The target is a bacterial DNA-binding transcriptional regulator with an XRE-family helix-turn-helix domain, and the sequence used may be just one domain of the protein. Its site combined helical and loop surface, and the binder was an antibody Fv, numbered here sequentially along each chain. All structures and binding effects described were computed, and none was measured.

Target sequence: MGNTFFKEKIRRLREDKKLTMEQLAAEVNVTKSRVNMWENNGTVPRPDVLLKLARFFQVTTDDLLGNIPTTEENMRLNSIQRNLKKLTDSDLERAEAAMKLIFSDIWEEDMEKEEHGKL

Starting design: VH: QVQLQQSGSEMARPGASVKLPCKASGDDLDDVIFHWVKQRHGHGPEWIGNIDPEQGAANYAEKFKNKVTLTVDRSSRTVYMHLSRLTSEDSAVYYCTREKGRYGSLYWGQGTSLTVSS VL: DILMTQTPLSLPVSLGDQASISCRSSQNLQEGNENNYLEWYLQRPGQSPKLLIYKASNRASGVPDRFSGSGSGTDFTLKISRVEAEDLGIYYCFQGLEPPYTFGGGTKLEIK

Structure prediction before any mutation:
Amino acid sequence: MGNTFFKEKIRRLREDKKLTMEQLAAEVNVTKSRVNMWENNGTVPRPDVLLKLARFFQVTTDDLLGNIPTTEENMRLNSIQRNLKKLTDSDLERAEAAMKLIFSDIWEEDMEKEEHGKL
Amino acid sequence: QVQLQQSGSEMARPGASVKLPCKASGDDLDDVIFHWVKQRHGHGPEWIGNIDPEQGAANYAEKFKNKVTLTVDRSSRTVYMHLSRLTSEDSAVYYCTREKGRYGSLYWGQGTSLTVSS
Amino acid sequence: DILMTQTPLSLPVSLGDQASISCRSSQNLQEGNENNYLEWYLQRPGQSPKLLIYKASNRASGVPDRFSGSGSGTDFTLKISRVEAEDLGIYYCFQGLEPPYTFGGGTKLEIK
């Protein structure tokens, strides 16, 4: 009935941050009872709440739902992206410059693709 | 302010089924969990279960799991409690409740008095 | 399931008396270091229950200051400093920590 992966994942993420259910509920503007339904039933919240959870815990919605990437290419891209997010702004600028140099034949500036999001 | 409208009295025969409505005035079903509570005459309240009206997800106390089904009709903004295979032990007042505030305190409707008799 | 035990079952009083009602839970109702998920309700004759106290000690809006809640963990107390006629009825404690949510058996506050 519910999503078993989601309920275990959300509980672990909350406990890792040392939050009560009430504190997590406050972070995403829901009631404590709703968090209880997530963690006990695996009830998946509506999309806007799911996105707030993903942002708050710094994970993807696929991570929350237990969606395994369909190809190894997707897993590799996700891993690279996660590690790049750990960089300082200055290190990220250096990484971008290096990637532009290495892949100059395919590099596009990332300002016109905002609404086409990534998987 | 949220008001919970329940029917005042319902009568049924043993073995029948009933469907008890709880209409939320003010048209606010978002971000609110509804609960149902049974109270037999001369007894304390018993929590039956709850429902998230946005998704229809419900929890039930084990005692009521095979007796009760909770549903929602979004178009009428009404939560329903379905009781099946009625017996005289199902005669009670059934309260619809809604969480008040973020912290989950219950706001109670006035209850529906169900009488099951032959 | 968390069992909630109230004492006494009946509490006869005179108007103006202090009244004290006890509630004991079979499990700790405290989550984290601060919140006890224990509520007190009053059910007057012919009415639905009304919230008096939430999180063990906080008075609900509009509840007179003669009502106070105390306790933590598994042992909780509701006190009424000066009983008035409108305070008569049945008092229930309630745990909202985890489903199935449960009520105490009730304490009837009545005139001697």

On the target, the site ran from Thr20 to Arg46, with Glu22, Lys32, Ser33, Arg34 and Met37 in helices and Thr31, Thr43 and Arg46 in loops. The light chain lay mainly against Glu22 and Lys32, and the heavy chain covered most of the rest. Each candidate was built on the working design, the best so far, and compared with it.

Heavy Ala58Trp + Glu99Gln was predicted to be very harmful, and no reliable binding pose emerged. Ala58, in CDR-H2, had only grazed target Met37 and Asn41, while Glu99, in CDR-H3, had hydrogen-bonded to target Thr31 and Ser33. Tryptophan may have been too bulky, or neutral glutamine a weaker partner for those hydroxyls, but the effects could not be separated.

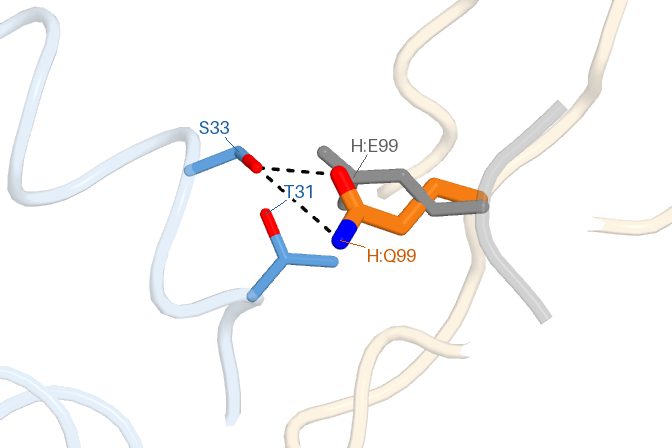
Heavy Glu99Gln with target Thr31 and Ser33, showing the old side chain in gray, the new one in orange and target residues in blue. Throughout, dashed lines are the polar contacts of just the one model drawn; a bond that most other predictions lack is treated as absent in the text.

Heavy Asp31Gln + light Tyr37Met gave a better predicted binder. In CDR-H1, Asp31 had formed a salt bridge with target Arg46, whereas glutamine only brushed Arg34 and Arg46. In CDR-L1, methionine gave up the tyrosine's hydrogen bond to target Glu22 but still packed against Lys32, whose long aliphatic stem suits a flexible nonpolar neighbor. These losses did not explain the gain, and neither substitution could be credited alone. Both entered the working design.

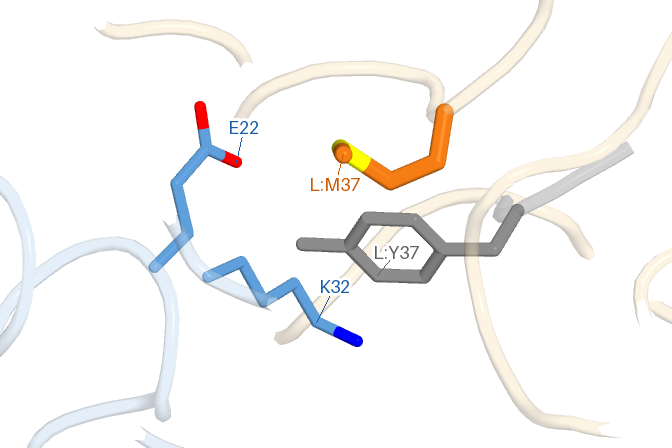
Light Tyr37Met with target Glu22 and Lys32.

Heavy Asp30Thr was predicted to be harmless, with no real gain. This CDR-H1 position hydrogen-bonded to target Arg34 through its backbone, which threonine did equally well, although heavy Ile33 stopped packing against Arg34. The working design kept aspartate.

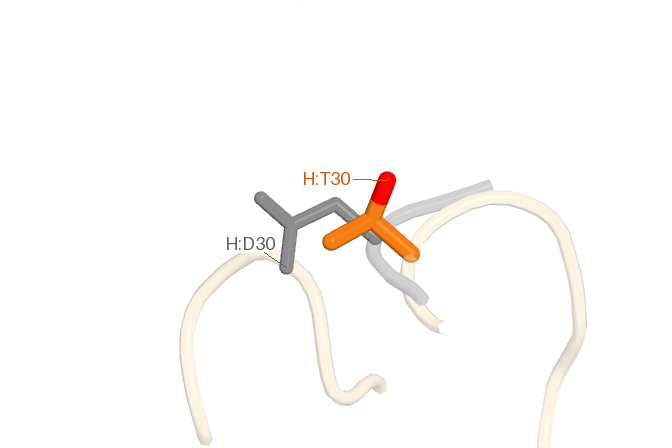
Heavy Asp30Thr, with no target residue close enough to be drawn.

Heavy Asp30Tyr + Val32Trp left predicted binding about level. The backbone bond from position 30 to target Arg34 survived again. Val32 had scarcely reached Arg34, while tryptophan rested against target Thr31. CDR-H1 apparently had room for aromatic bulk without profiting from it, and the pair was set aside.

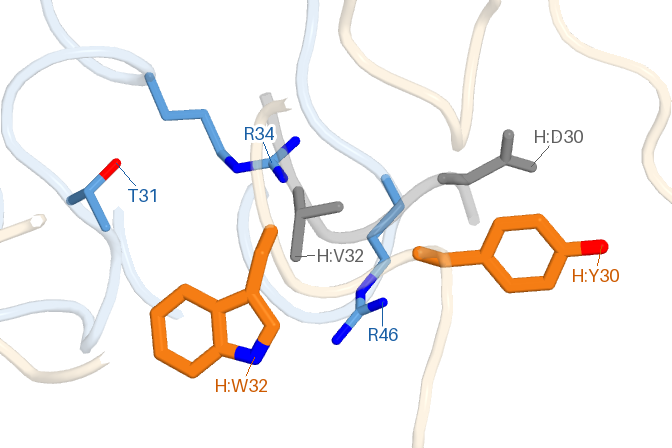
Heavy Asp30Tyr + Val32Trp with target Thr31, Arg34 and Arg46.

Light Glu34His was predicted to be helpful. The CDR-L1 glutamate had made no lasting contact with the target, whereas histidine packed against target Thr20. The ring may have supplied useful surface, and removing a negative charge from a loop near target Glu22 may also have helped. Histidine joined the working design.

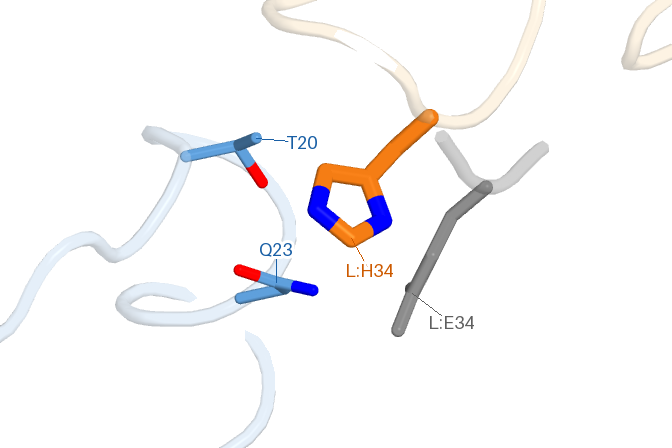
Light Glu34His with target Thr20 and Gln23.

With heavy Ile33Leu, the candidate was neither a better nor a poorer predicted binder. Isoleucine in CDR-H1 had packed against target Arg34 and Met37, and leucine did the same while also reaching Ser33. Elsewhere, heavy Asn59 lost its hydrogen bond to target Asn41. Either branched hydrocarbon seemed to suit this surface, and isoleucine stayed.

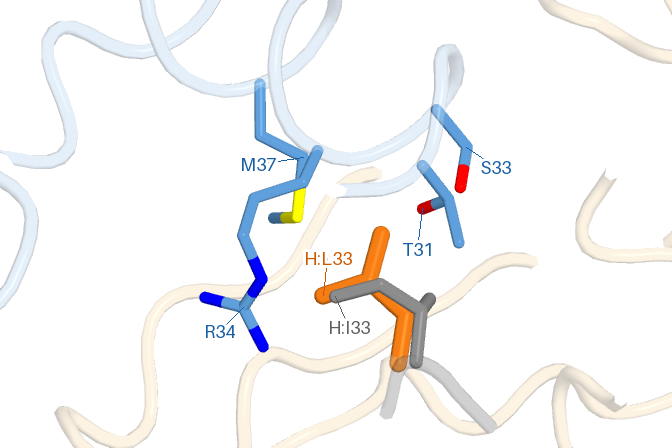
Heavy Ile33Leu with target Thr31, Ser33, Arg34 and Met37.

Heavy Asp52Arg made a far poorer predicted binder, with no dependable pose. The CDR-H2 aspartate had formed a salt bridge with target Arg34 and packed against Met37. Arginine probably forced a long, positive side chain against another positive charge. It was dropped.

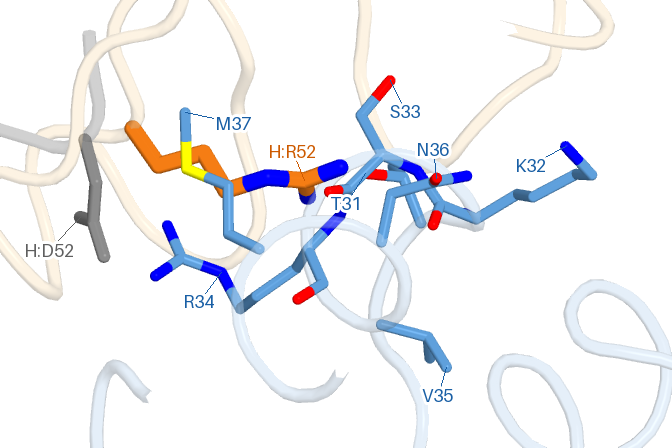
Heavy Asp52Arg laid onto the earlier design's pose, with the target stretch from Thr31 to Met37.

Heavy Asp52Leu was predicted to be helpful. Leucine exchanged the salt bridge for packing against target Arg34, Met37 and Thr43. Taken with the arginine result, this suggested that the spot favored compact nonpolar bulk, did not need a negative charge, and was ill suited to a long positive residue.

The surroundings adjusted too. Heavy Gln31 gained a hydrogen bond to target Arg34 and packing against Arg46, and heavy Ile33 reached target Ser33. In the light chain, Glu31 was relieved of a close like-charge approach to target Glu22, though His34 left target Thr20 and Asn35 lost its bond to Glu22. Leucine was carried into the working design.

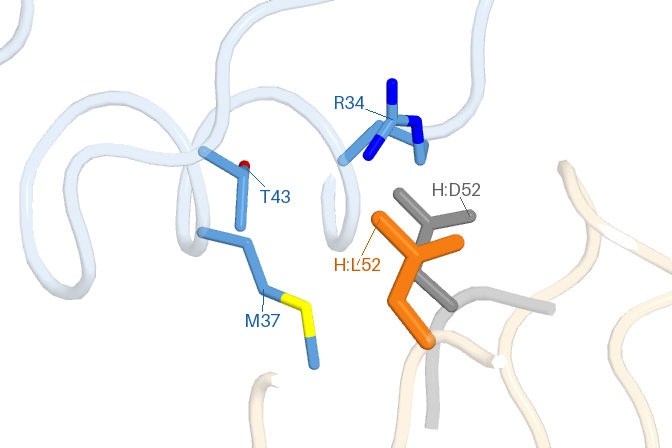
Heavy Asp52Leu with target Arg34, Met37 and Thr43.

For light Pro99Leu, the predicted effect was neutral. Both residues at this CDR-L3 position only skimmed target Asn36, so the larger side chain apparently found little to engage. Proline was retained.

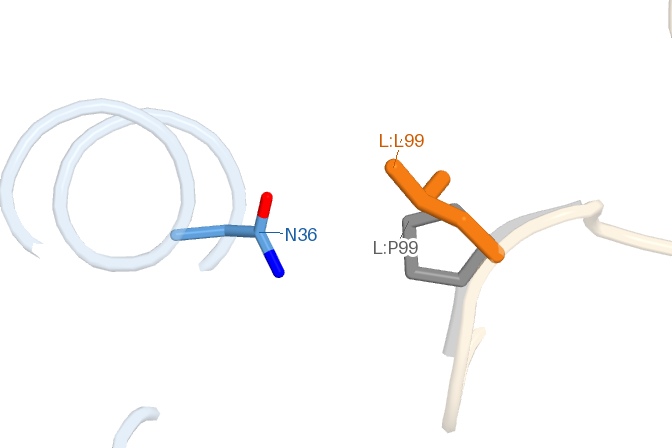
Light Pro99Leu with target Asn36.

Heavy Ile33Leu + Ser105Arg was predicted to be strongly harmful. Leucine kept target Ser33 and Met37 but lost Arg34. In CDR-H3, Ser105 had made no stable contact, and arginine merely approached target Ser33. Light Glu31 gained a salt bridge to target Lys32 and light Lys55 packed against target Glu22, but light Met37 and Gly96 lost their hold on Lys32, and heavy Arg102 came away from target Asn29.

The earlier tolerance of Ile33Leu made the arginine the likelier cause, though that test had preceded Leu52. Neither substitution was kept.

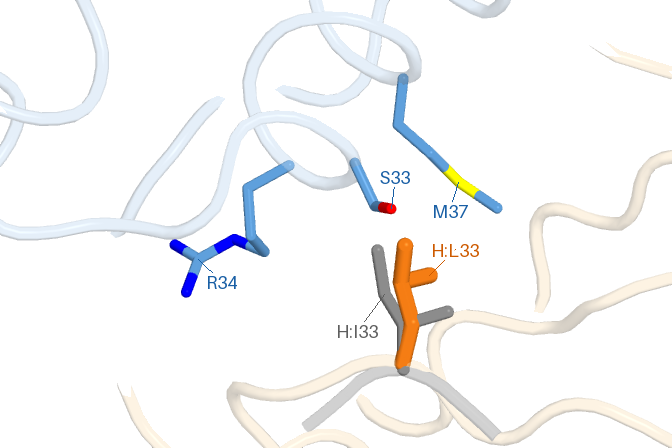
Heavy Ile33Leu with target Ser33, Arg34 and Met37.

Heavy Gly104Glu produced a poorer predicted binder. The glycine had lightly touched target Thr31, and glutamate found no steady partner. Heavy Arg102 added packing against target Ala25 and Val30, and light Glu31 bonded to target Thr20, but light Met37 lost target Lys32. An unpaired charge or the loss of glycine's flexibility may have unsettled CDR-H3, so glycine remained.

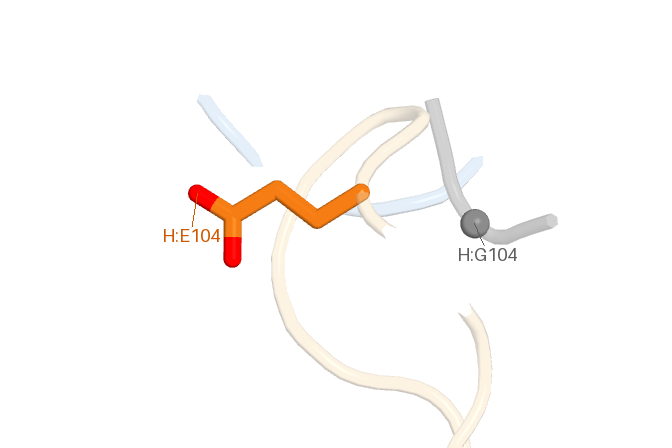
Heavy Gly104Glu, with the old binder laid onto the new pose and no target residue near enough to be drawn.

Predicted binding fell sharply with heavy Glu54Ser + light Leu97Gly. Glu54, in CDR-H2, had formed a salt bridge with target Arg46, and the backbone of Leu97, in CDR-L3, had hydrogen-bonded to target Lys32. Neither replacement kept a contact, and the antibody took a different pose. Serine lacks the charge and reach of glutamate, and glycine may have loosened its loop, so either could have been responsible. The pair was discarded.

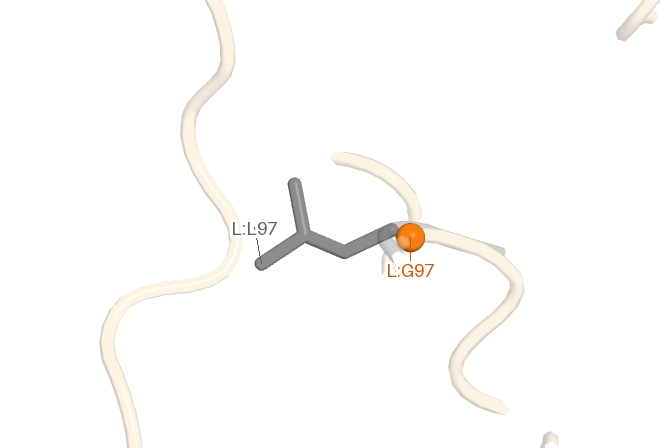
Light Leu97Gly, with the old binder laid onto the new pose and no target residue within drawing distance.

Light Lys55Gly + Pro99Leu was a much poorer predicted binder. Glycine removed the CDR-L2 salt bridge to target Glu22, while position 99 still only skimmed target Asn36. The pose shifted, with light Tyr101 gaining a hydrogen bond to target Ser33 and heavy Arg102 losing target Asn29 and Val30. Since Pro99Leu alone had been harmless in this same working design, the missing lysine was the probable cause. The working design stood.

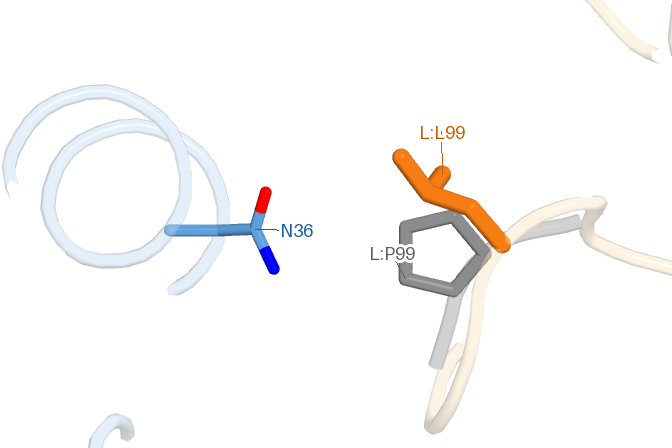
Light Pro99Leu with target Asn36.

Heavy Asp30Thr + Gly104Glu was predicted to be very harmful, leaving no credible pose. In the working design, Asp30 now formed a salt bridge with target Arg46, which threonine could not do, and Gly104 lay lightly against target Thr31. Gly104Glu alone had done less damage, suggesting that losing the aspartate contributed. Neither was adopted.

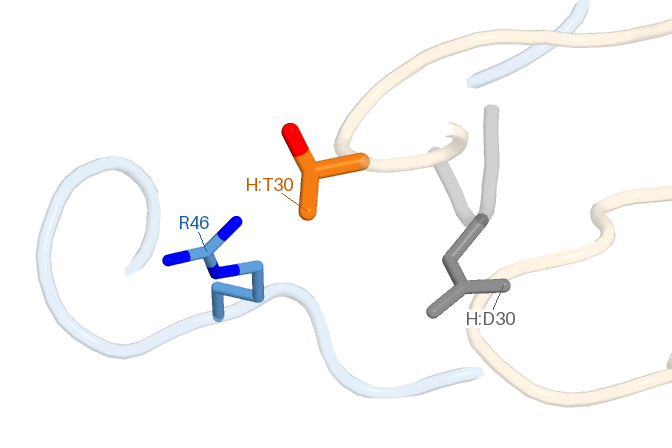
Heavy Asp30Thr with target Arg46.

Heavy Asp30Thr on its own gave a far poorer predicted binder, again without a reliable pose, and was rejected. The same substitution had been harmless when position 30 met target Arg34 through its backbone. With Leu52 and light His34 since added, the aspartate's side chain was paired with target Arg46, and its charge had apparently become important.

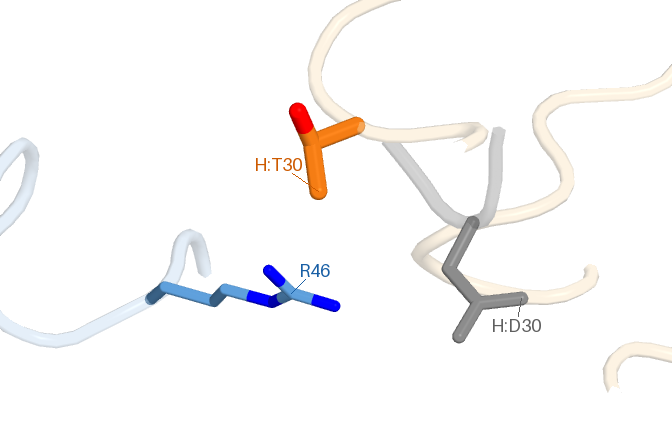
Heavy Asp30Thr laid onto the earlier design's pose, with target Arg46.

Heavy Arg102Tyr was predicted to be harmful. This CDR-H3 arginine had formed a salt bridge with target Glu22, packed against Ala26 and Asn29, and hydrogen-bonded to the backbone of Val30. Tyrosine only grazed target Val30 and Thr31, and a restored bond from light Asn35 to target Glu22 did not compensate. The rigid, neutral ring presumably could not match arginine's reach and charge, so arginine stayed.

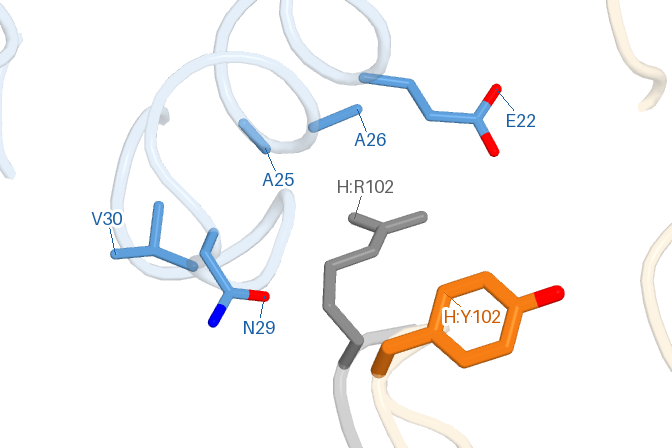
Heavy Arg102Tyr with target Glu22, Ala25, Ala26, Asn29 and Val30.

The best design overall carried heavy Asp31Gln + Asp52Leu and light Glu34His + Tyr37Met. It was a far better predicted binder than the start, with a confidently modelled interface.

Final design: VH: QVQLQQSGSEMARPGASVKLPCKASGDDLDQVIFHWVKQRHGHGPEWIGNILPEQGAANYAEKFKNKVTLTVDRSSRTVYMHLSRLTSEDSAVYYCTREKGRYGSLYWGQGTSLTVSS VL: DILMTQTPLSLPVSLGDQASISCRSSQNLQEGNHNNMLEWYLQRPGQSPKLLIYKASNRASGVPDRFSGSGSGTDFTLKISRVEAEDLGIYYCFQGLEPPYTFGGGTKLEIK

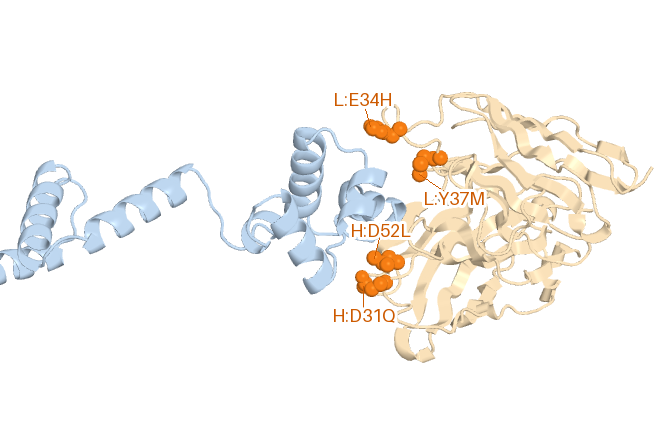
The whole final complex, with the target in pale blue, the binder in pale orange and the side chains that differ from the start as orange spheres.

The predictions favored a nonpolar center flanked by complementary charges. Target Arg34 and Met37 were well served by branched hydrophobic residues at heavy 33 and 52. Target Arg46 paired with acidic heavy Asp28, Asp30 and Glu54, and target Glu22 with basic light Lys55 and heavy Arg102. Heavy Glu99 held the hydroxyls of target Thr31 and Ser33, though its importance was never isolated. Target Lys32 took packing from light Met37 and backbone hydrogen bonds from light Gly96 and Leu97. Histidine was preferred to glutamate at light 34, where it ended up against target Gln23.

The predictions argued against arginine at heavy 52, glutamate at heavy 104, probably arginine at heavy 105, and stripping charged partners from target Glu22 or, in the final arrangement, Arg46. They also favored rechecking a harmless substitution after other changes, because a dispensable side chain could come to carry the interface.